Target, adenylate kinase: MRIILFGSPGVGKGTQAKILSGNLNIPHISTGDILRSAFDKKTQLGIEAKKLMDKGELVPDNIMIGIIRDTLQEEKCKNGFILDGFPRTTAQAEELEELLNELNINQKKIIDITADEEEIIQRLTNRRACKVCNRIFVLFEIEGRNTCPSCGAKDSFYQRSDDKEEVIRKRLEVFNNTTKPVLNYYEKNNKVIYVNGIGSIEEITQRILEKVE

Starting design, a 63-residue minibinder: QDEEFIEILRIIKVRAKDRGLDAEVIKKIIKFLEKAEEKGKDPDEMYIQAEWYMDFDDEDDDD

Co-folded model of the target and the binder:
Amino acid sequence: MRIILFGSPGVGKGTQAKILSGNLNIPHISTGDILRSAFDKKTQLGIEAKKLMDKGELVPDNIMIGIIRDTLQEEKCKNGFILDGFPRTTAQAEELEELLNELNINQKKIIDITADEEEIIQRLTNRRACKVCNRIFVLFEIEGRNTCPSCGAKDSFYQRSDDKEEVIRKRLEVFNNTTKPVLNYYEKNNKVIYVNGIGSIEEITQRILEKVE
Amino acid sequence: QDEEFIEILRIIKVRAKDRGLDAEVIKKIIKFLEKAEEKGKDPDEMYIQAEWYMDFDDEDDDD
């Protein structure tokens, strides 16, 4: 099973990718993780990417594709993978499709976990975290509480910066300008599977599994 | 300065600090953004690559 995973900012795409990885017994390939690994291992491509960023240059698509190529050829990816965080532009999607053809990968599923933007904003702005145990809560779960129901810490609840409306709106803006057009690219060549991203973790997982199985 | 660049810089600074990134990492991300702006790079691509720099474990997708 090979999946290219898309999702609106704040729908829990990374959480779903991890759960799907376990259920389908295929690795979760996160763009951030493989880029950091290339930096840390001092691979030729990782070194070149770092040099470019230090100069204020964008990492070009051929370098990122090279890192992905190396990762997808690892033994752990033999029976499939979930690709998360790439592509994020149509140019990247074209390069990825060329790579997949070269690797003789012609069966894949394009999944988009989507939600109404105002529902995303409402959900995230109503989240709180405990600064002691890092557990996530919804405001109404902790309404009137002075102590964390998970760890007992007093006065420990706060709103993460990623959950502030201005941050969420910027993330949505960038998604709409860059990644959303990628879904249009895939609609022309492949079927995109749309999954409603509003609900419990388990509800969203079930929706995805029903569509891919 | 470009109003969009100023917004990107502010948002990335807030996100990086709240994630607990080291001050040296935050300085490198800011320097990347400033140099990319000087070279006229696409603001959305600058933002995406700053996110990659911040997210070494996952894409930042919360429930």
């Amino acid at each position: 099973m090979r999946i290219i995973l898309f999702g609106s900012p704040g729908v829990g795409k990374g959480t779903q990718a991890k759960i799907l990885s376990g259920n389908l017994n295929i690795p979760h390939i996160s763009t951030g993780d493989i880029l950091r690994s290339a930096f840390d291992k001092k691979t030729q491509l990782g070194i070149e990417a770092k040099k470019l960023m230090d100069k204020g240059e964008l990492v070009p698509d051929n370098i990122m594709i090279g890192i992905i190529r190396d990762t997808l050829q690892e033994e752990k990816c033999k029976n499939g993978f979930i690709l998360d965080g790439f592509p994020r532009t149509t140019a990247q999607a074209e390069e990825l499709e060329e790579l997949l053809n070269e690797l003789n990968i012609n069966q894949k599923k394009i999944i988009d976990i989507t939600a109404d933007e105002e529902e995303i904003i409402q959900r995230l702005t109503n989240r709180r975290a405990c600064k002691v145990c890092n557990r996530i809560f919804v405001l109404f779960e902790i309404e009137g509480r002075n102590t964390c129901p998970s760890c007992g810490a007093k006065d420990s609840f706060y709103q993460r910066s990623d959950d502030k409306e201005e941050v969420i709106r910027k993330r949505l803006e960038v998604f709409n300008n860059t990644t959303k057009p990628v879904l249009n690219y895939y609609e022309k060549n492949n079927k995109v599977i749309y999954v409603n991203g509003i609900g419990s973790i388990e509800e969203i997982t079930q929706r995805i599994l029903e569509k891919v199985e | 300065q470009d109003e969009e660049f100023i917004e990107i810089l502010r948002i990335i600074k807030v996100r990086a600090k709240d994630r607990g990134l080291d001050a040296e990492v935050i300085k490198k991300i800011i320097k990347f953004l400033e140099k990319a702006e000087e070279k006229g790079k696409d603001p959305d691509e600058m933002y995406i690559q700053a996110e990659w720099y911040m997210d070494f474990d996952d894409e930042d997708d919360d429930d």

The structures and the direction of every binding change described here were computed, and none has been confirmed by measurement.

## Design 1: E45L + D61E

The pair E45L + D61E, in helix 3 and the C-terminal tail, ranked better than the starting design and became the running best. Glu45 had rested against the target's Leu58, and Leu45 stayed there, now with a nonpolar side chain against a nonpolar neighbor, which may have helped. Asp61 had formed a salt bridge with the target's Lys13 and a hydrogen bond to the backbone of Gly14, while sitting near the like-charged Asp84. Glu61 held no lasting contact. The two substitutions were made together, so the gain cannot be assigned to either.

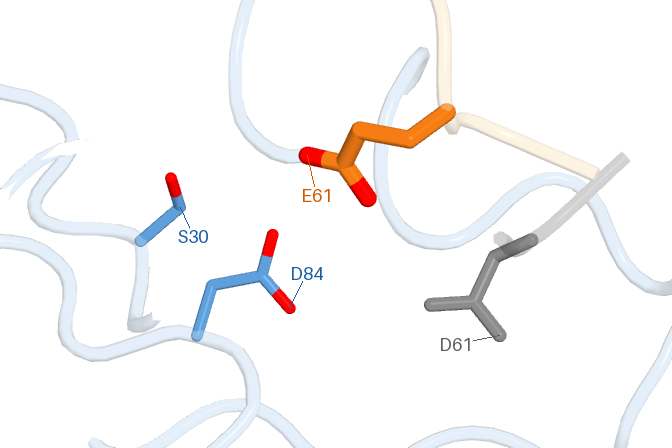
D61E, with the old binder laid onto the new pose, near target residues Ser30 and Asp84; the old side chain is gray, the new one orange and the target's residues blue. Each close-up shows one of several predicted models, with close polar atoms joined by dashes; the text counts only contacts that most of the models share.

## Design 2: R15Y

R15Y, in helix 1, was predicted to bind worse than the running best, so Arg15 was kept. Arg15 had paired with the target's Asp162 and lain against Val167 and Arg171. Tyr15 touched only Asp162. Tyrosine carries no positive charge to offer that aspartate, which probably accounts for part of the loss. Elsewhere, the binder's Glu7 also let go of the target's Lys170.

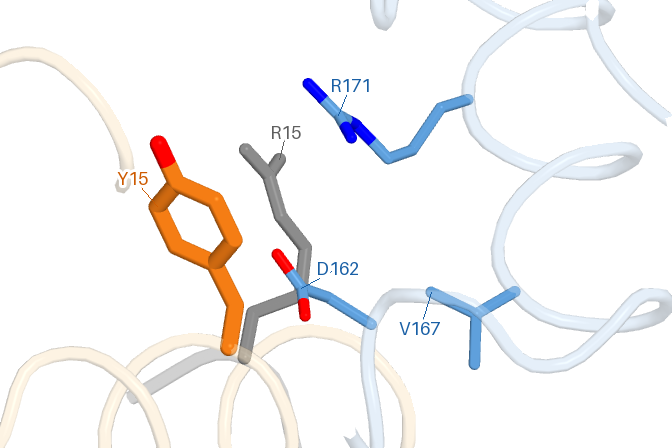
R15Y, with target residues Asp162, Val167 and Arg171.

## Design 3: R15E + E51Q

R15E in helix 1, joined with E51Q in helix 3, scored below the running best, and neither was carried forward. Glu15 gave up the salt bridge to the target's Asp162 and formed one with Arg171 instead. Gln51 made only slight contact with the target's Arg88, where Glu51 had formed a salt bridge. A likely reason is charge: a glutamate at 15 cannot pair with Asp162, and a neutral glutamine cannot form a salt bridge with Arg88. How much each substitution cost is unknown.

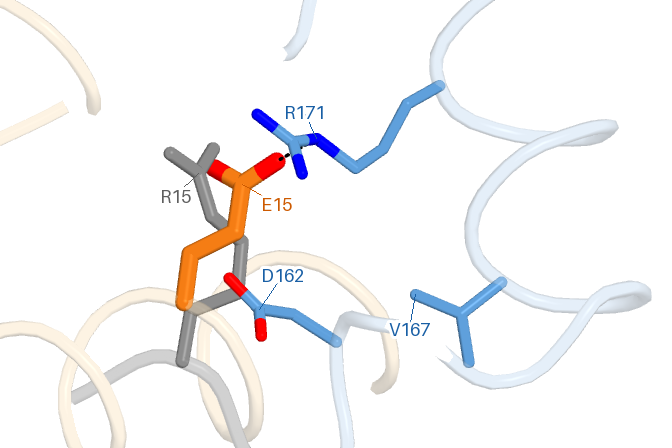
R15E, with target residues Asp162, Val167 and Arg171.

## Design 4: I11K

I11K, in the middle of helix 1, ranked lower than the running best and was dropped. Ile11 had sat against the target's Val167 and Lys170. Lys11 kept Val167 but lost Lys170, the whole binder shifted in its pose, and the salt bridge between the binder's Glu7 and Lys170 disappeared. Placing a second positive charge near Lys170 was probably unfavorable.

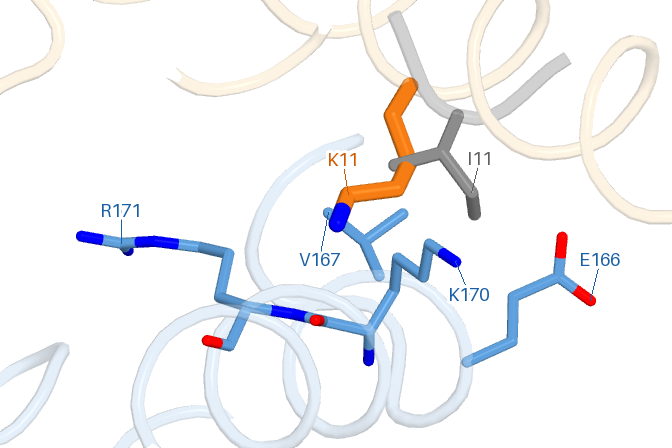
I11K, with target residues Glu166, Val167, Lys170 and Arg171.

## Design 5: K39Y

K39Y, in helix 2, brought a predicted loss of binding, and Lys39 stayed in the running best. The lysine had formed a salt bridge with the target's Glu57 and a hydrogen bond to the backbone of Lys55. Tyr39 kept no steady contact with the target. The binder's Lys35 picked up a salt bridge with Glu57, but Lys41 lost its own. The simplest reading is that an uncharged tyrosine could not replace lysine's pairing with Glu57.

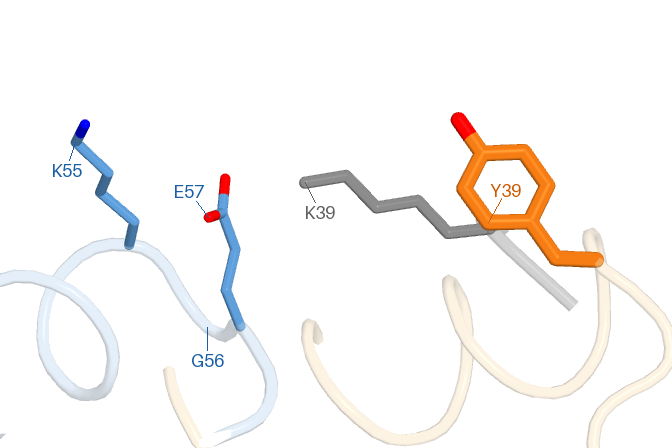
K39Y, with target residues Lys55, Gly56 and Glu57.

## Design 6: K39G + Y47I

K39G in helix 2 plus Y47I in helix 3 was predicted to bind worse than the running best, and both were set aside. Gly39, with no side chain to reach out, lost the contacts to the target's Glu57 and Lys55. Ile47 still touched Val174 but no longer Lys170, which Tyr47 had also covered. Losing the charge at 39 fits the lower rank, as it did with tyrosine there, though the share due to Y47I cannot be separated.

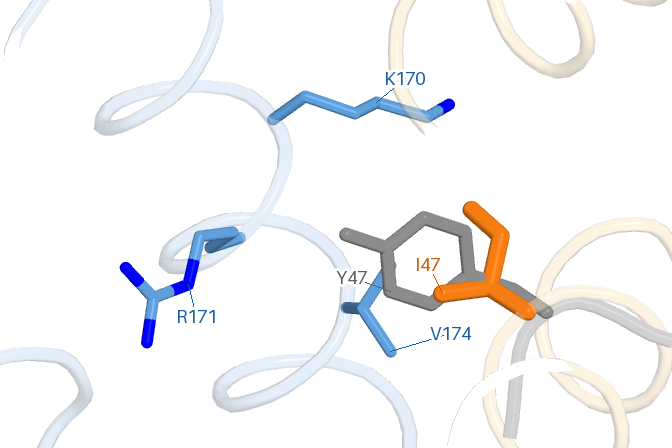
Y47I, with target residues Lys170, Arg171 and Val174.

## Design 7: Y47F

Y47F, in helix 3, scored above the running best and replaced it. Tyr47 had lain against the target's Lys170 and Val174. Phe47 held both and added Arg171. The change removed only a hydroxyl group, which had no recorded hydrogen bond to the target, so a fully nonpolar ring may simply suit this spot better.

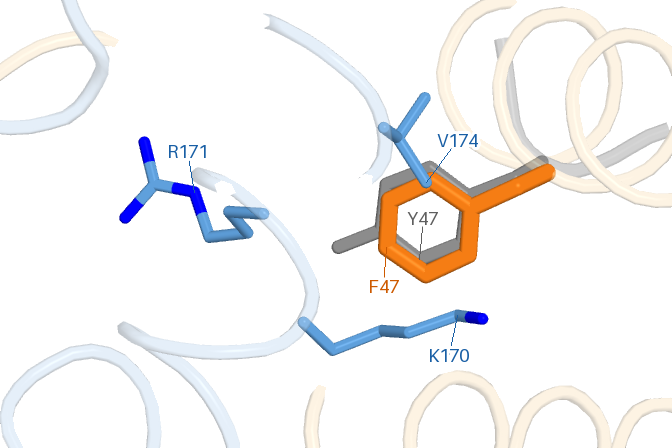
Y47F, with target residues Lys170, Arg171 and Val174.

## Design 8: E7R

E7R, in helix 1, ranked better and became the running best. Glu7 had formed a salt bridge with the target's Lys170 but lay close to Glu173, a like charge. Arg7 reversed this: it paired with Glu173 and sat near Lys170, still touching it. One attraction was thus traded for another, so the contacts explain the gain only partly. Relief of the clash in charge with Glu173 is a plausible contribution.

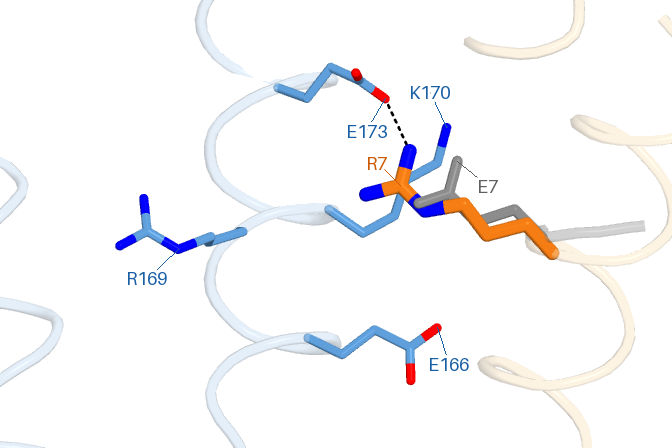
E7R, with target residues Glu166, Arg169, Lys170 and Glu173.

## Design 9: D18L

D18L, near the end of helix 1, ranked far worse than the running best, and Asp18 was retained. The aspartate had made hydrogen bonds to the target's Ser161, both to its side chain and to its backbone. Leu18 touched Asp162 instead. The pose shifted, and the binder's Arg15 and Arg19 both lost their salt bridges with Asp162. A bulky nonpolar side chain seems poorly matched to this polar, charged corner.

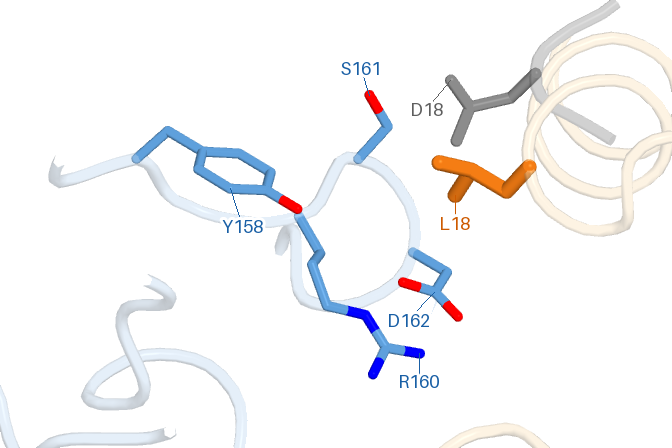
D18L, with target residues Tyr158, Arg160, Ser161 and Asp162.

## Design 10: D62Q

D62Q, in the C-terminal tail, ranked about level with the running best and was not adopted. Asp62 made only glancing contact with the target's Thr15 at this stage, and Gln62 was just as loosely placed near Val11 and Arg160. With so little contact before or after, a small effect is unsurprising.

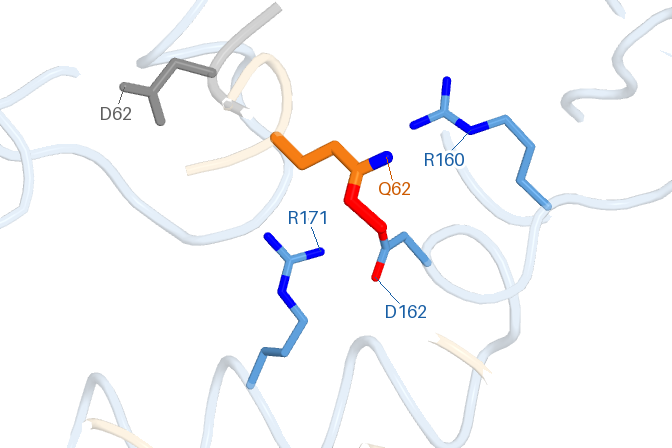
D62Q, with the old binder laid onto the new pose, near target residues Arg160, Asp162 and Arg171.

## Design 11: F32M + W52L

F32M in helix 2 together with W52L in helix 3 gave a predicted gain, and both entered the running best. Met32 kept the target's Gly56 and Leu58 but left Glu57. Trp52 had lain against Thr31 and Met64, whereas Leu52 settled on Leu35 and Val59. Those are nonpolar neighbors for a nonpolar side chain, which may be part of the benefit, but nothing here separates the two substitutions.

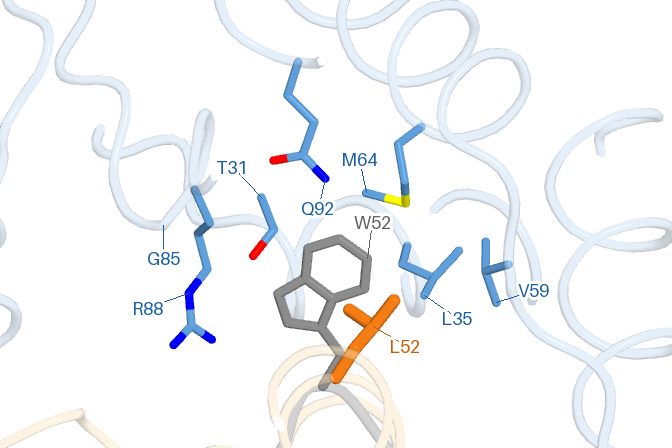
W52L, with target residues Thr31, Leu35, Val59, Met64, Gly85, Arg88 and Gln92.

## Design 12: P43V

P43V, at the start of helix 3, was predicted to bind worse, so Pro43 remained. Neither proline nor valine had a steady contact with the target, and residue 43's own surroundings therefore do not explain the result. What did change was distant: the binder's Arg7 lost its salt bridge with the target's Glu173 and its contact with Lys170.

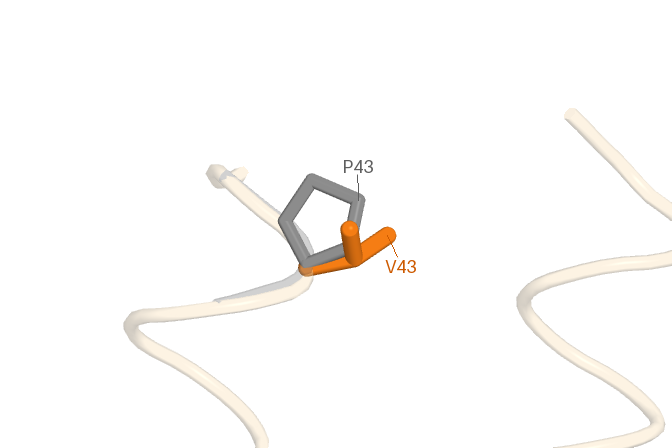
P43V, at a position with no target residue close enough to be drawn.

## Design 13: I8N + D18A

I8N + D18A, both in helix 1, scored about the same as the running best and was not carried forward. Asn8 exchanged Ile8's contact with the target's Lys170 for a hydrogen bond to it. Ala18 lost Asp18's hydrogen bonds to Ser161 and touched Asp162. The binder's Glu4 and Arg7 also lost salt bridges. The contacts alone would suggest a loss, so the even result is not well explained, and one substitution may have masked the other.

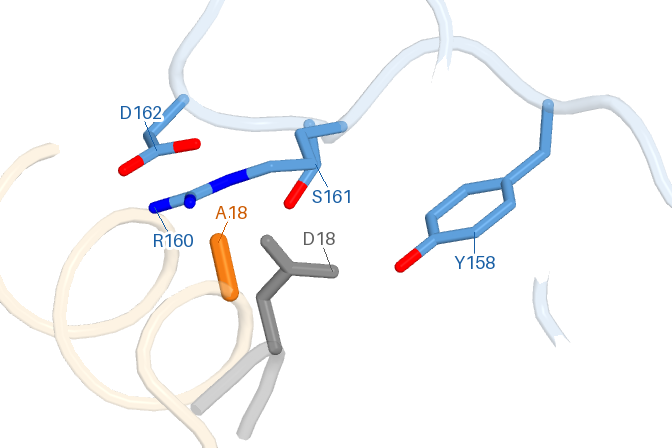
D18A, with target residues Tyr158, Arg160, Ser161 and Asp162.

## Design 14: I48S

I48S, in helix 3, ranked worse than the running best, and Ile48 was kept. The isoleucine had lain against the target's Arg88, Val174 and Thr178. Ser48 made only faint contact with Arg88 and Val174 and none with Thr178. Serine is smaller and more polar, so it probably filled this site poorly.

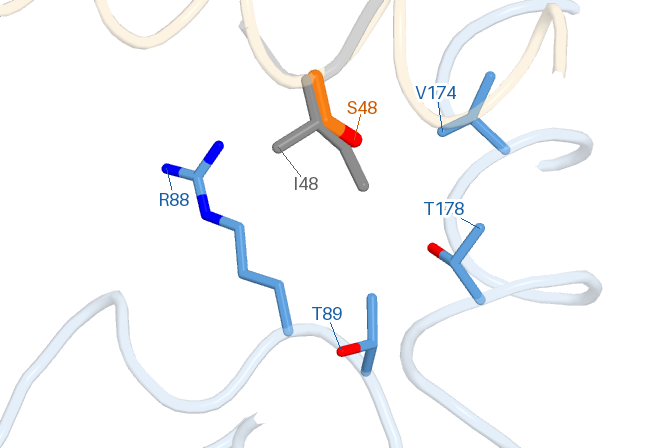
I48S, with target residues Arg88, Thr89, Val174 and Thr178.

## Design 15: I48S + D62S

I48S + D62S, in helix 3 and the tail, also scored below the running best, which stood unchanged. Ser48 again had only weak contact with the target's Arg88 and Val174. Asp62, modelled here in a salt bridge with Arg171, became a serine with no steady contact. The poor fit of serine at 48 is again a likely factor, and any cost from D62S cannot be told apart.

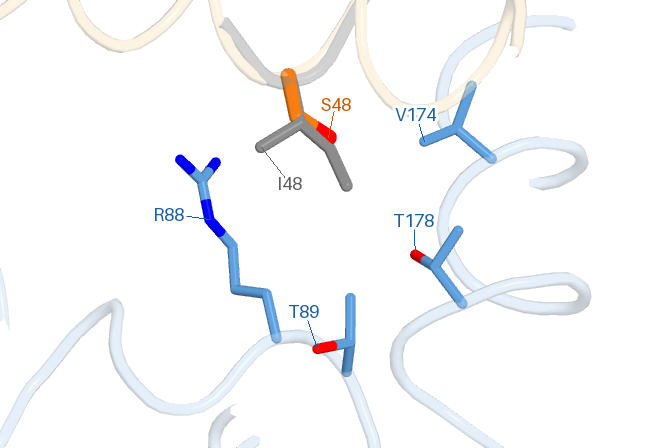
I48S in the design that also carried D62S, with target residues Arg88, Thr89, Val174 and Thr178.

## Final design

The overall best was the design reached with F32M + W52L, which also carried E45L, D61E, Y47F and E7R. It ranked far better than the starting design.

Final design: QDEEFIRILRIIKVRAKDRGLDAEVIKKIIKMLEKAEEKGKDPDLMFIQAELYMDFDDEDEDD

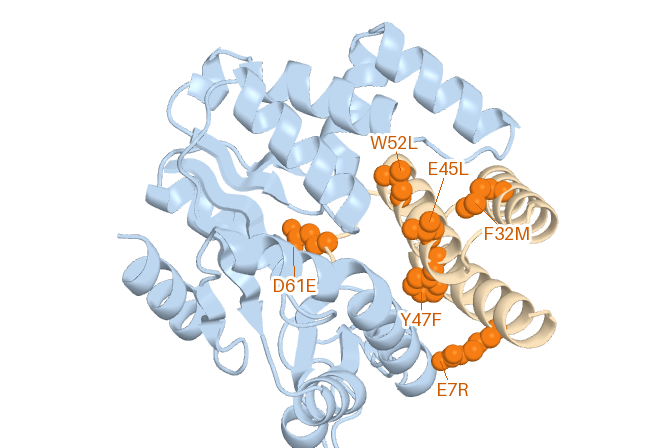
The whole final complex, with the target pale blue, the binder pale orange and the side chains that differ from the start shown as orange spheres.

## What this target wants from a binder

The predictions favor a binder that matches charges around a nonpolar core. In helix 1, position 15 favored arginine, which can pair with the target's Asp162; tyrosine ranked worse, as did glutamate, though that came with E51Q. Position 11 favored isoleucine over lysine beside Val167 and Lys170. Position 7 favored arginine, facing Glu173, over glutamate. At 18, aspartate suited Ser161 and leucine is best avoided, while alanine was tolerated alongside I8N, so the hydrogen bonds there may not be essential.

In helix 2, position 39 favored a lysine for Glu57. Tyrosine ranked worse, and so did glycine, though paired with Y47I.

In helix 3, position 47 favored phenylalanine over tyrosine against Lys170, Arg171 and Val174, and position 48 favored isoleucine; serine there ranked worse both times. Pro43 is worth keeping, although its contacts do not say why. Leucine at 45 and 52 and methionine at 32 belonged to successful pairs, so their separate value remains open. The tail seemed more forgiving, at least for glutamine at 62.

Overall, the things to avoid are a positive charge at 11, a small polar residue at 48, a bulky nonpolar one at 18, and the loss of positive charge at 15 or 39.